Scientist: The target is coactosin-like protein, a small protein that binds actin filaments. Its sequence is: MATKIDKEACRAAYNLVRDDGSAVIWVTFKYDGSTIVPGEQGAEYQHFIQQCTDDVRLFAFVRFTTGDAMSKRSKFALITWIGENVSGLQRAKTGTDKTLVKEVVQNFAKEFVISDRKELEEDFIKSELKKAGGANYDAQTE
The binder is a 64-residue minibinder, and it starts as: QNFENLSKSEYYEALLQLLLAMTEEAKKTGNIRRVYEIIRYFFPDDPKEAEAWGAYILELYEEQ

The predicted pose of the binder on its target:
């Protein structure tokens, strides 16, 4: 069965994370059968990491605050988590299904494909986002 | 090994892209047998994985 995505629900979750007034800084998108739907959401980054176990595959849209005290900036990442115990076929399908997620999750500084929980560490992600944003919106950090 | 530089996900994505391309060609010829032969080549000791890939490829082959 070809993968589908609930675009309306997933876009609402995406917009919630993009809303600077919202306390929600992350949302996951999970498989419900052959359909990608919103999963969990939260205000604590560590609670997102707790979702990323060895037997799980998911997508996440996450807001990070970077910069110094005078020019804090929100940068967004699309994270694809693929646990080490996920089958080869599921890995392949997850990689191709990112295209559907990107129809909804349109603005982010960088995407990550991660299978190692150490690569989910907040400081590592922030460092990578700082590098990735230089082309468009990091002119101030030079 | 040379392939140790690819993540698991990159490896299986590349395999799927190869099999998808071969499946589109098989739709033109009406012969999917070679695609199954490649699947068995990549999973010689994992019949459950090979069966899962084969079932998925057959599903795509029969679309439209």
């Amino acid at each position: 069965m070809a993968t589908k995505i609930d675009k309306e629900a997933c876009r609402a979750a995406y917009n919630l994370v993009r809303d600077d007034g919202s306390a929600v800084i992350w949302v996951t998108f999970k498989y419900d059968g052959s359909t990608i739907v919103p999963g969990e959401q939260g205000a604590e980054y560590q609670h997102f990491i707790q979702q990323c176990t060895d037997d799980v595959r998911l997508f996440a849209f996450v807001r990070f605050t970077t910069g110094d005290a005078m020019s804090k900036r929100s940068k967004f990442a699309l994270i694809t988590w693929i646990g080490e115990n996920v089958s080869g076929l599921q890995r392949a399908k997850t990689g191709t299904d990112k295209t559907l997620v990107k129809e909804v999750v349109q603005n982010f500084a960088k995407e990550f494909v991660i299978s190692d929980r150490k690569e989910l560490e907040e400081d590592f992600i922030k460092s990578e986002l700082k590098k990735a944003g230089g082309a468009n919106y990091d002119a101030q950090t030079e | 090994q040379n392939f140790e530089n690819l993540s698991k996900s990159e490896y299986y994505e590349a395999l799927l892209q190869l099999l998808l391309a071969m499946t589109e060609e098989a739709k033109k010829t009406g012969n999917i047998r070679r695609v199954y032969e490649i699947i068995r080549y990549f999973f010689p000791d994992d019949p459950k994985e090979a069966e899962a890939w084969g079932a998925y490829i057959l599903e795509l082959y029969e679309e439209q």
What does the site on the target look like?

Colleague: Its core is a helix, with target residues G88, L89, R91, A92, K93, G95, T96 and K98. Around it lie loop residues M1, A2, T3, E84, V86 and S115, and strand residues I82 and V113. So there is a small, greasy strip through L89 and A92, with positive charge from R91, K93 and K98, and one acid, E84, near the edge. The binder covers it with its helices 1 and 3. Every structure and every effect on binding discussed here is computed, not measured, and could be wrong.

Scientist: Start with a pair, Y12S and E49N. In the starting design, helix 1's Y12 lies against the target's G88, R91 and A92, while helix 3's E49 hydrogen-bonds to the backbone of G88 and L89.

Colleague: Together they are predicted to strongly diminish binding, so the starting design remains the baseline. The model no longer settles on how the binder sits, so there are no new contacts to read. Serine is much smaller than tyrosine and probably cannot cover the same surface, but the pair doesn't show which substitution does the harm.

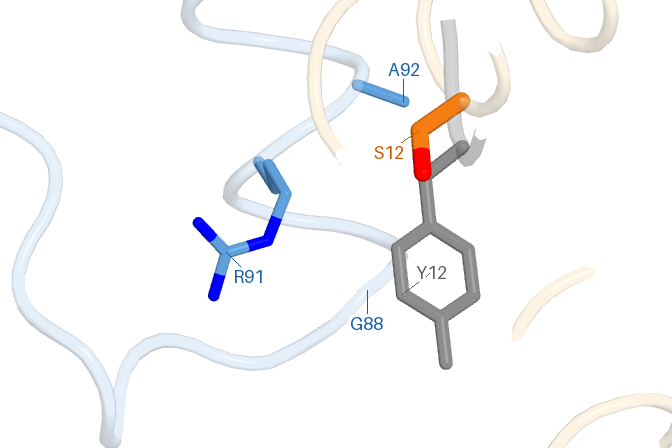
Close-up of Y12S, with the old side chain in gray, the new one in orange and target residues G88, R91 and A92 in blue. Dashes in these pictures mark polar contacts in a single prediction; the text counts only contacts that most of the models share.

Scientist: Next is L16V, also in helix 1. L16 rests on the target's A92.

Colleague: This design is predicted to diminish binding, and the baseline stays. Again the binder has no dependable placement. Valine is greasy too, but shorter, so it may reach A92 less well.

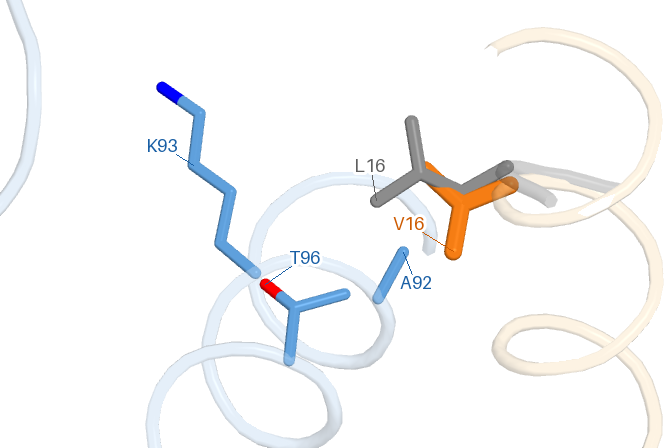
Close-up of L16V beside target residues A92, K93 and T96.

Scientist: What about Y56K in helix 3? Y56 covers the target's L89 and K93.

Colleague: A strong loss: Y56K is predicted to greatly diminish binding, and it is not kept. The predicted placement falls apart here as well. The likely reason is charge, since lysine brings a positive group towards K93, which is positive already.

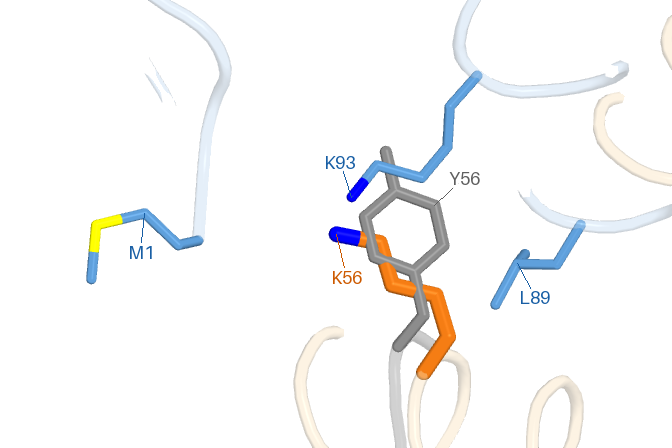
Close-up of Y56K beside target residues M1, L89 and K93.

Scientist: Now E49M with E63D. E49 makes those hydrogen bonds to the G88 and L89 backbone, and E63, in a loop near the binder's end, only grazes the target's A2.

Colleague: The pair is predicted to diminish binding, so the baseline is unchanged. No reliable arrangement comes out of the model. Methionine's side chain cannot replace glutamate's hydrogen bonds, which may matter, though E63D changes at the same time and the two effects can't be separated.

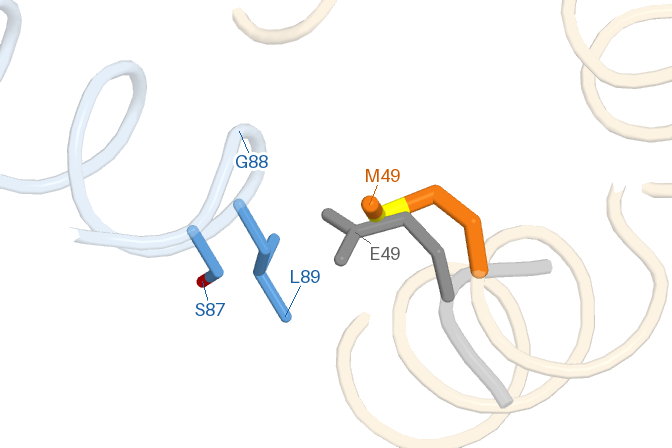
Close-up of E49M beside target residues S87, G88 and L89.

Scientist: E59D, then. E59 is in helix 3, touching the target's M1 and hydrogen-bonding to its backbone.

Colleague: Binding is predicted to stay about the same, and the substitution isn't carried forward. D59 keeps both the hydrogen bond and the contact with M1. Aspartate is shorter but has the same acidic group, which probably explains the small effect.

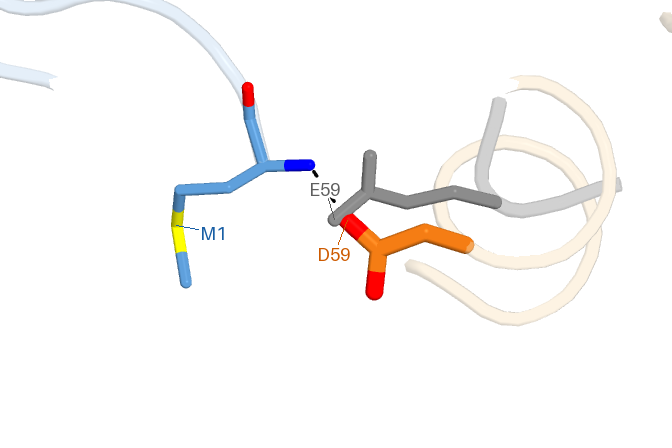
Close-up of E59D beside target residue M1.

Scientist: Back to position 56, this time with Y56F. It keeps the ring and drops the hydroxyl.

Colleague: Y56F is predicted to leave binding roughly level, so Y56 stays in the baseline. F56 still covers L89 and K93, and touches M1 too. The aromatic ring seems to do most of the work, with the hydroxyl adding little.

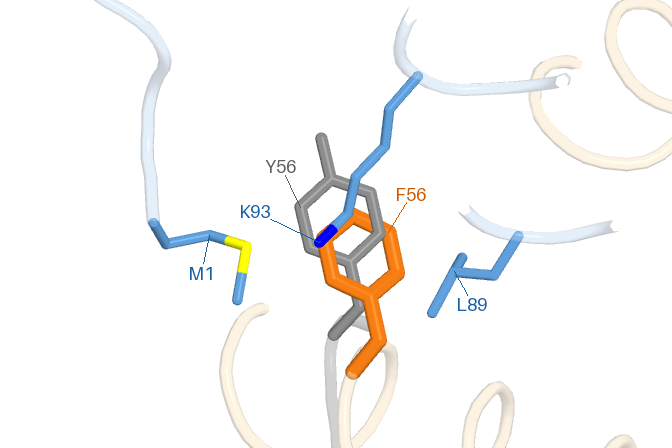
Close-up of Y56F beside target residues M1, L89 and K93.

Scientist: E63K reverses the charge at that loop position, where E63 just grazes A2.

Colleague: Little change is predicted in binding, and the baseline holds. K63 has no lasting contact with the target. As E63 contributes so little in this baseline, there is presumably not much to lose.

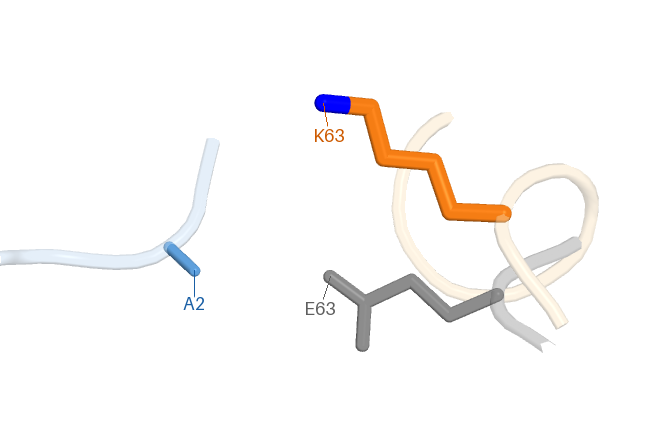
Close-up of E63K beside target residue A2.

Scientist: W53I is in the middle of helix 3. W53 spreads over the target's G88, L89 and A92.

Colleague: W53I is predicted to diminish binding greatly, and W53 is kept. The model can't place this binder with any certainty. Isoleucine is greasy but has no ring, and it probably covers less of that strip.

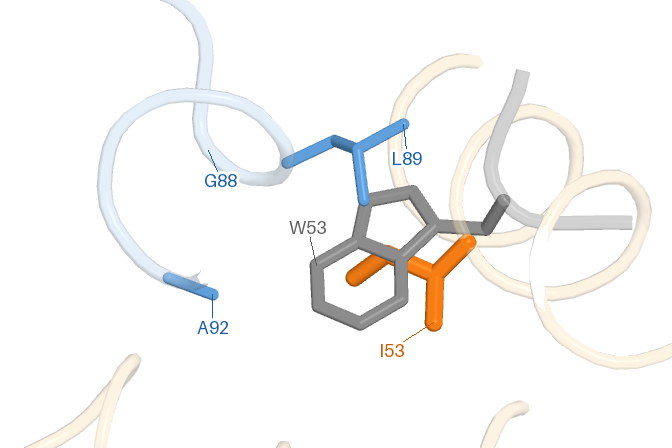
Close-up of W53I beside target residues G88, L89 and A92.

Scientist: Another pair: E13R and E49D. E13, in helix 1, sits against the target's G95, and E49 has its backbone hydrogen bonds to G88 and L89.

Colleague: Predicted binding is strongly diminished, and neither substitution is kept. The new contacts can't be read, because the pose is unsettled. Arginine at position 13 would add positive charge to a stretch that already has K93 and K98, a plausible problem, but E49D could share the blame.

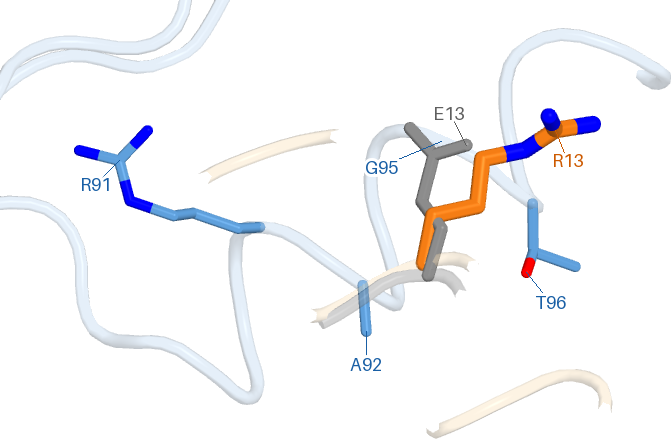
Close-up of E13R beside target residues R91, A92, G95 and T96.

Scientist: Now K8R with W53F. K8, near the start of helix 1, has a salt bridge with the target's E84 and a hydrogen bond to its backbone, but sits close to R91, a like charge. W53 covers G88, L89 and A92.

Colleague: The pair is predicted to boost binding, so both are carried forward into a new baseline. R8 keeps the salt bridge with E84 but not the backbone hydrogen bond, and F53 still covers all three residues W53 did. Elsewhere, L16 now reaches T96, E49 touches G88 and L60 touches A2. A smaller ring may let the neighbours sit closer, but the gain belongs to the pair, not to either one alone.

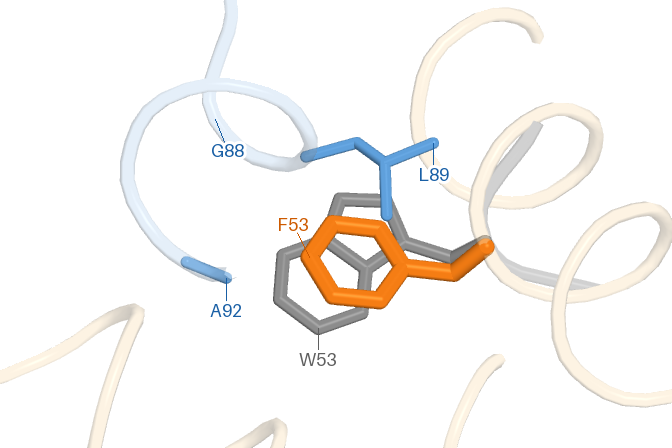
Close-up of W53F beside target residues G88, L89 and A92.

Scientist: On that baseline, L16M. L16 now touches the target's A92, K93 and T96.

Colleague: L16M is predicted to boost binding by a large margin, and it joins the baseline. M16 keeps A92 and T96 but gives up K93. Around it, E13 gains a salt bridge with K98, and L20 comes to rest on T96. Methionine is long and flexible, so it may suit this spot while letting its neighbours engage.

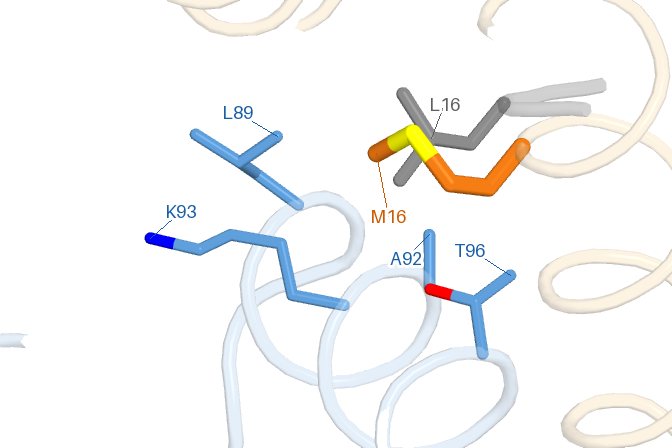
Close-up of L16M beside target residues L89, A92, K93 and T96.

Scientist: S9N comes next. S9, in helix 1, touches the target's R91 and hydrogen-bonds to it.

Colleague: This design is predicted to boost binding, and N9 is carried forward. N9 keeps both interactions with R91, adds a hydrogen bond to S115 and touches V113. Asparagine is larger than serine and still polar, which probably lets it reach more partners.

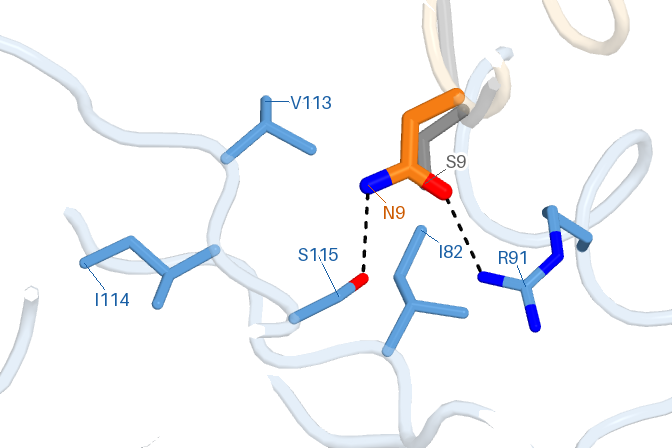
Close-up of S9N beside target residues I82, R91, V113, I114 and S115.

Scientist: Would something bigger suit position 16? M16W puts a large aromatic where M16 touches A92 and T96.

Colleague: M16W is predicted to diminish binding severely, so M16 stays. This happens even though W16 touches L89, A92, K93 and T96 and hydrogen-bonds to T96, and Y56 gains a hydrogen bond to the M1 backbone. Meanwhile L20 loses T96, A52 loses L89 and E59 no longer rests on M1. Tryptophan's bulk may be pushing those neighbours away.

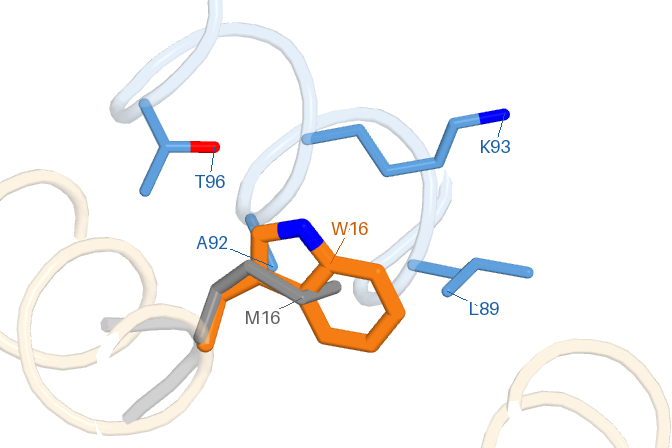
Close-up of M16W beside target residues L89, A92, K93 and T96.

Scientist: Y12I and E59V come together. Y12 covers G88, R91 and A92, and E59 holds M1 through its backbone hydrogen bond and direct contact.

Colleague: The two are predicted to diminish binding, and the baseline is unchanged. I12 touches the same three residues as Y12, and E49 gains contact with G88. V59, though, only brushes M1, and L60 loses its contact there. Valine can't make E59's side-chain hydrogen bond, a likely cost, but losing the tyrosine ring may count too.

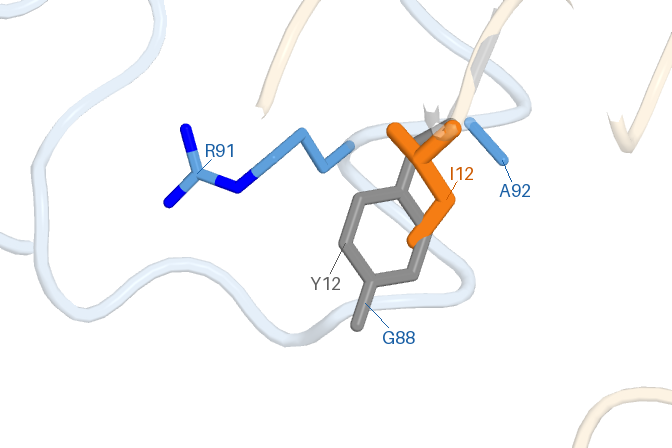
Close-up of Y12I beside target residues G88, R91 and A92.

Scientist: E59Q removes the charge but leaves a polar side chain facing M1.

Colleague: Predicted binding barely moves, and E59 remains. Q59 keeps the hydrogen bond to the M1 backbone but loses the wider contact. It seems a polar group is enough here, without the negative charge.

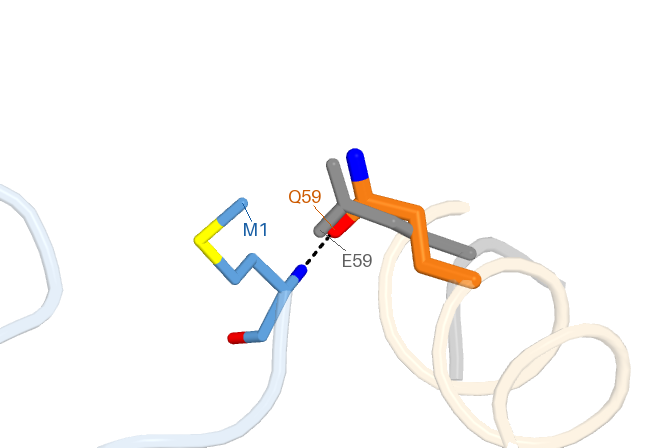
Close-up of E59Q beside target residue M1.

Scientist: R8H, then. R8 has the salt bridge with E84, and sits against R91 despite the like charge.

Colleague: It is predicted to make no real difference to binding, so R8 stays. H8 gives up the salt bridge but hydrogen-bonds to R91, still touching it, while A52 loses L89. Easing the crowding of positive charge may offset the lost salt bridge.

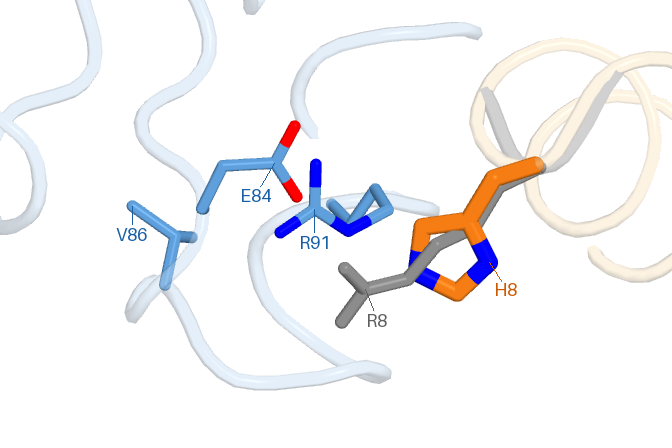
Close-up of R8H beside target residues E84, V86 and R91.

Scientist: And Y12N, by itself? Y12 still lies over G88, R91 and A92.

Colleague: Y12N is predicted to diminish binding, and Y12 is kept. N12 hydrogen-bonds to R91 and touches it, but no longer reaches G88 or A92. L15 picks up G88 and R91, and R8 moves from R91 to S115. N9 loses its hydrogen bond to R91 and its contact with V113. Small, polar asparagine probably can't replace the tyrosine ring.

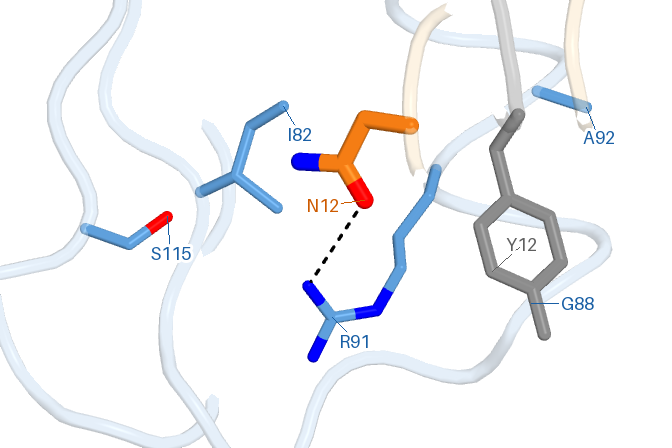
Close-up of Y12N beside target residues I82, G88, R91, A92 and S115.

Scientist: So which design is the best overall?

Colleague: The one carrying K8R, S9N, L16M and W53F, predicted to bind far better than the starting design. Its sequence is: QNFENLSRNEYYEALMQLLLAMTEEAKKTGNIRRVYEIIRYFFPDDPKEAEAFGAYILELYEEQ

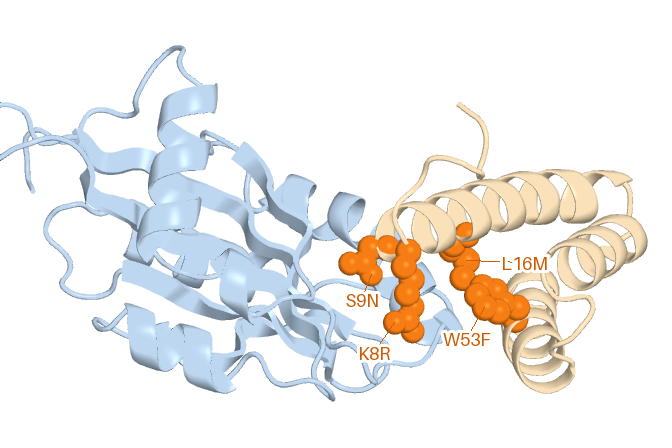
The whole final complex, with the target in pale blue, the binder in pale orange and the side chains that differ from the start as orange spheres.

Scientist: What does this target want from a binder?

Colleague: The predictions favor aromatic rings over the greasy strip. At position 53, F or W can serve, while I is costly. At 56, Y and F are about equal, and K is to be avoided near K93. Y suits 12; N is worse there, and S and I appear only in losing pairs.

Position 16 wants a greasy side chain of the right size: M beats L, V falls short and W is too much. At 9, N does better than S by reaching R91, S115 and V113.

At the edges, 59 needs a polar side chain for the M1 backbone, and E, D or Q will do; V is doubtful, tested only alongside Y12I. Position 8 accepts R or H next to E84 and R91. E63 tolerated K in the starting design, but in the final one it hydrogen-bonds to the backbone of M1 and A2, so that freedom may not last.

Keep E at 49, for the G88 backbone, and at 13, for K98. Every replacement at either position came with a second substitution, so that advice is less certain. Above all, avoid adding positive charge near K93 and K98, and don't judge a substitution by its own contacts alone: W16 touches more of the target than M16 and is still predicted to be far worse.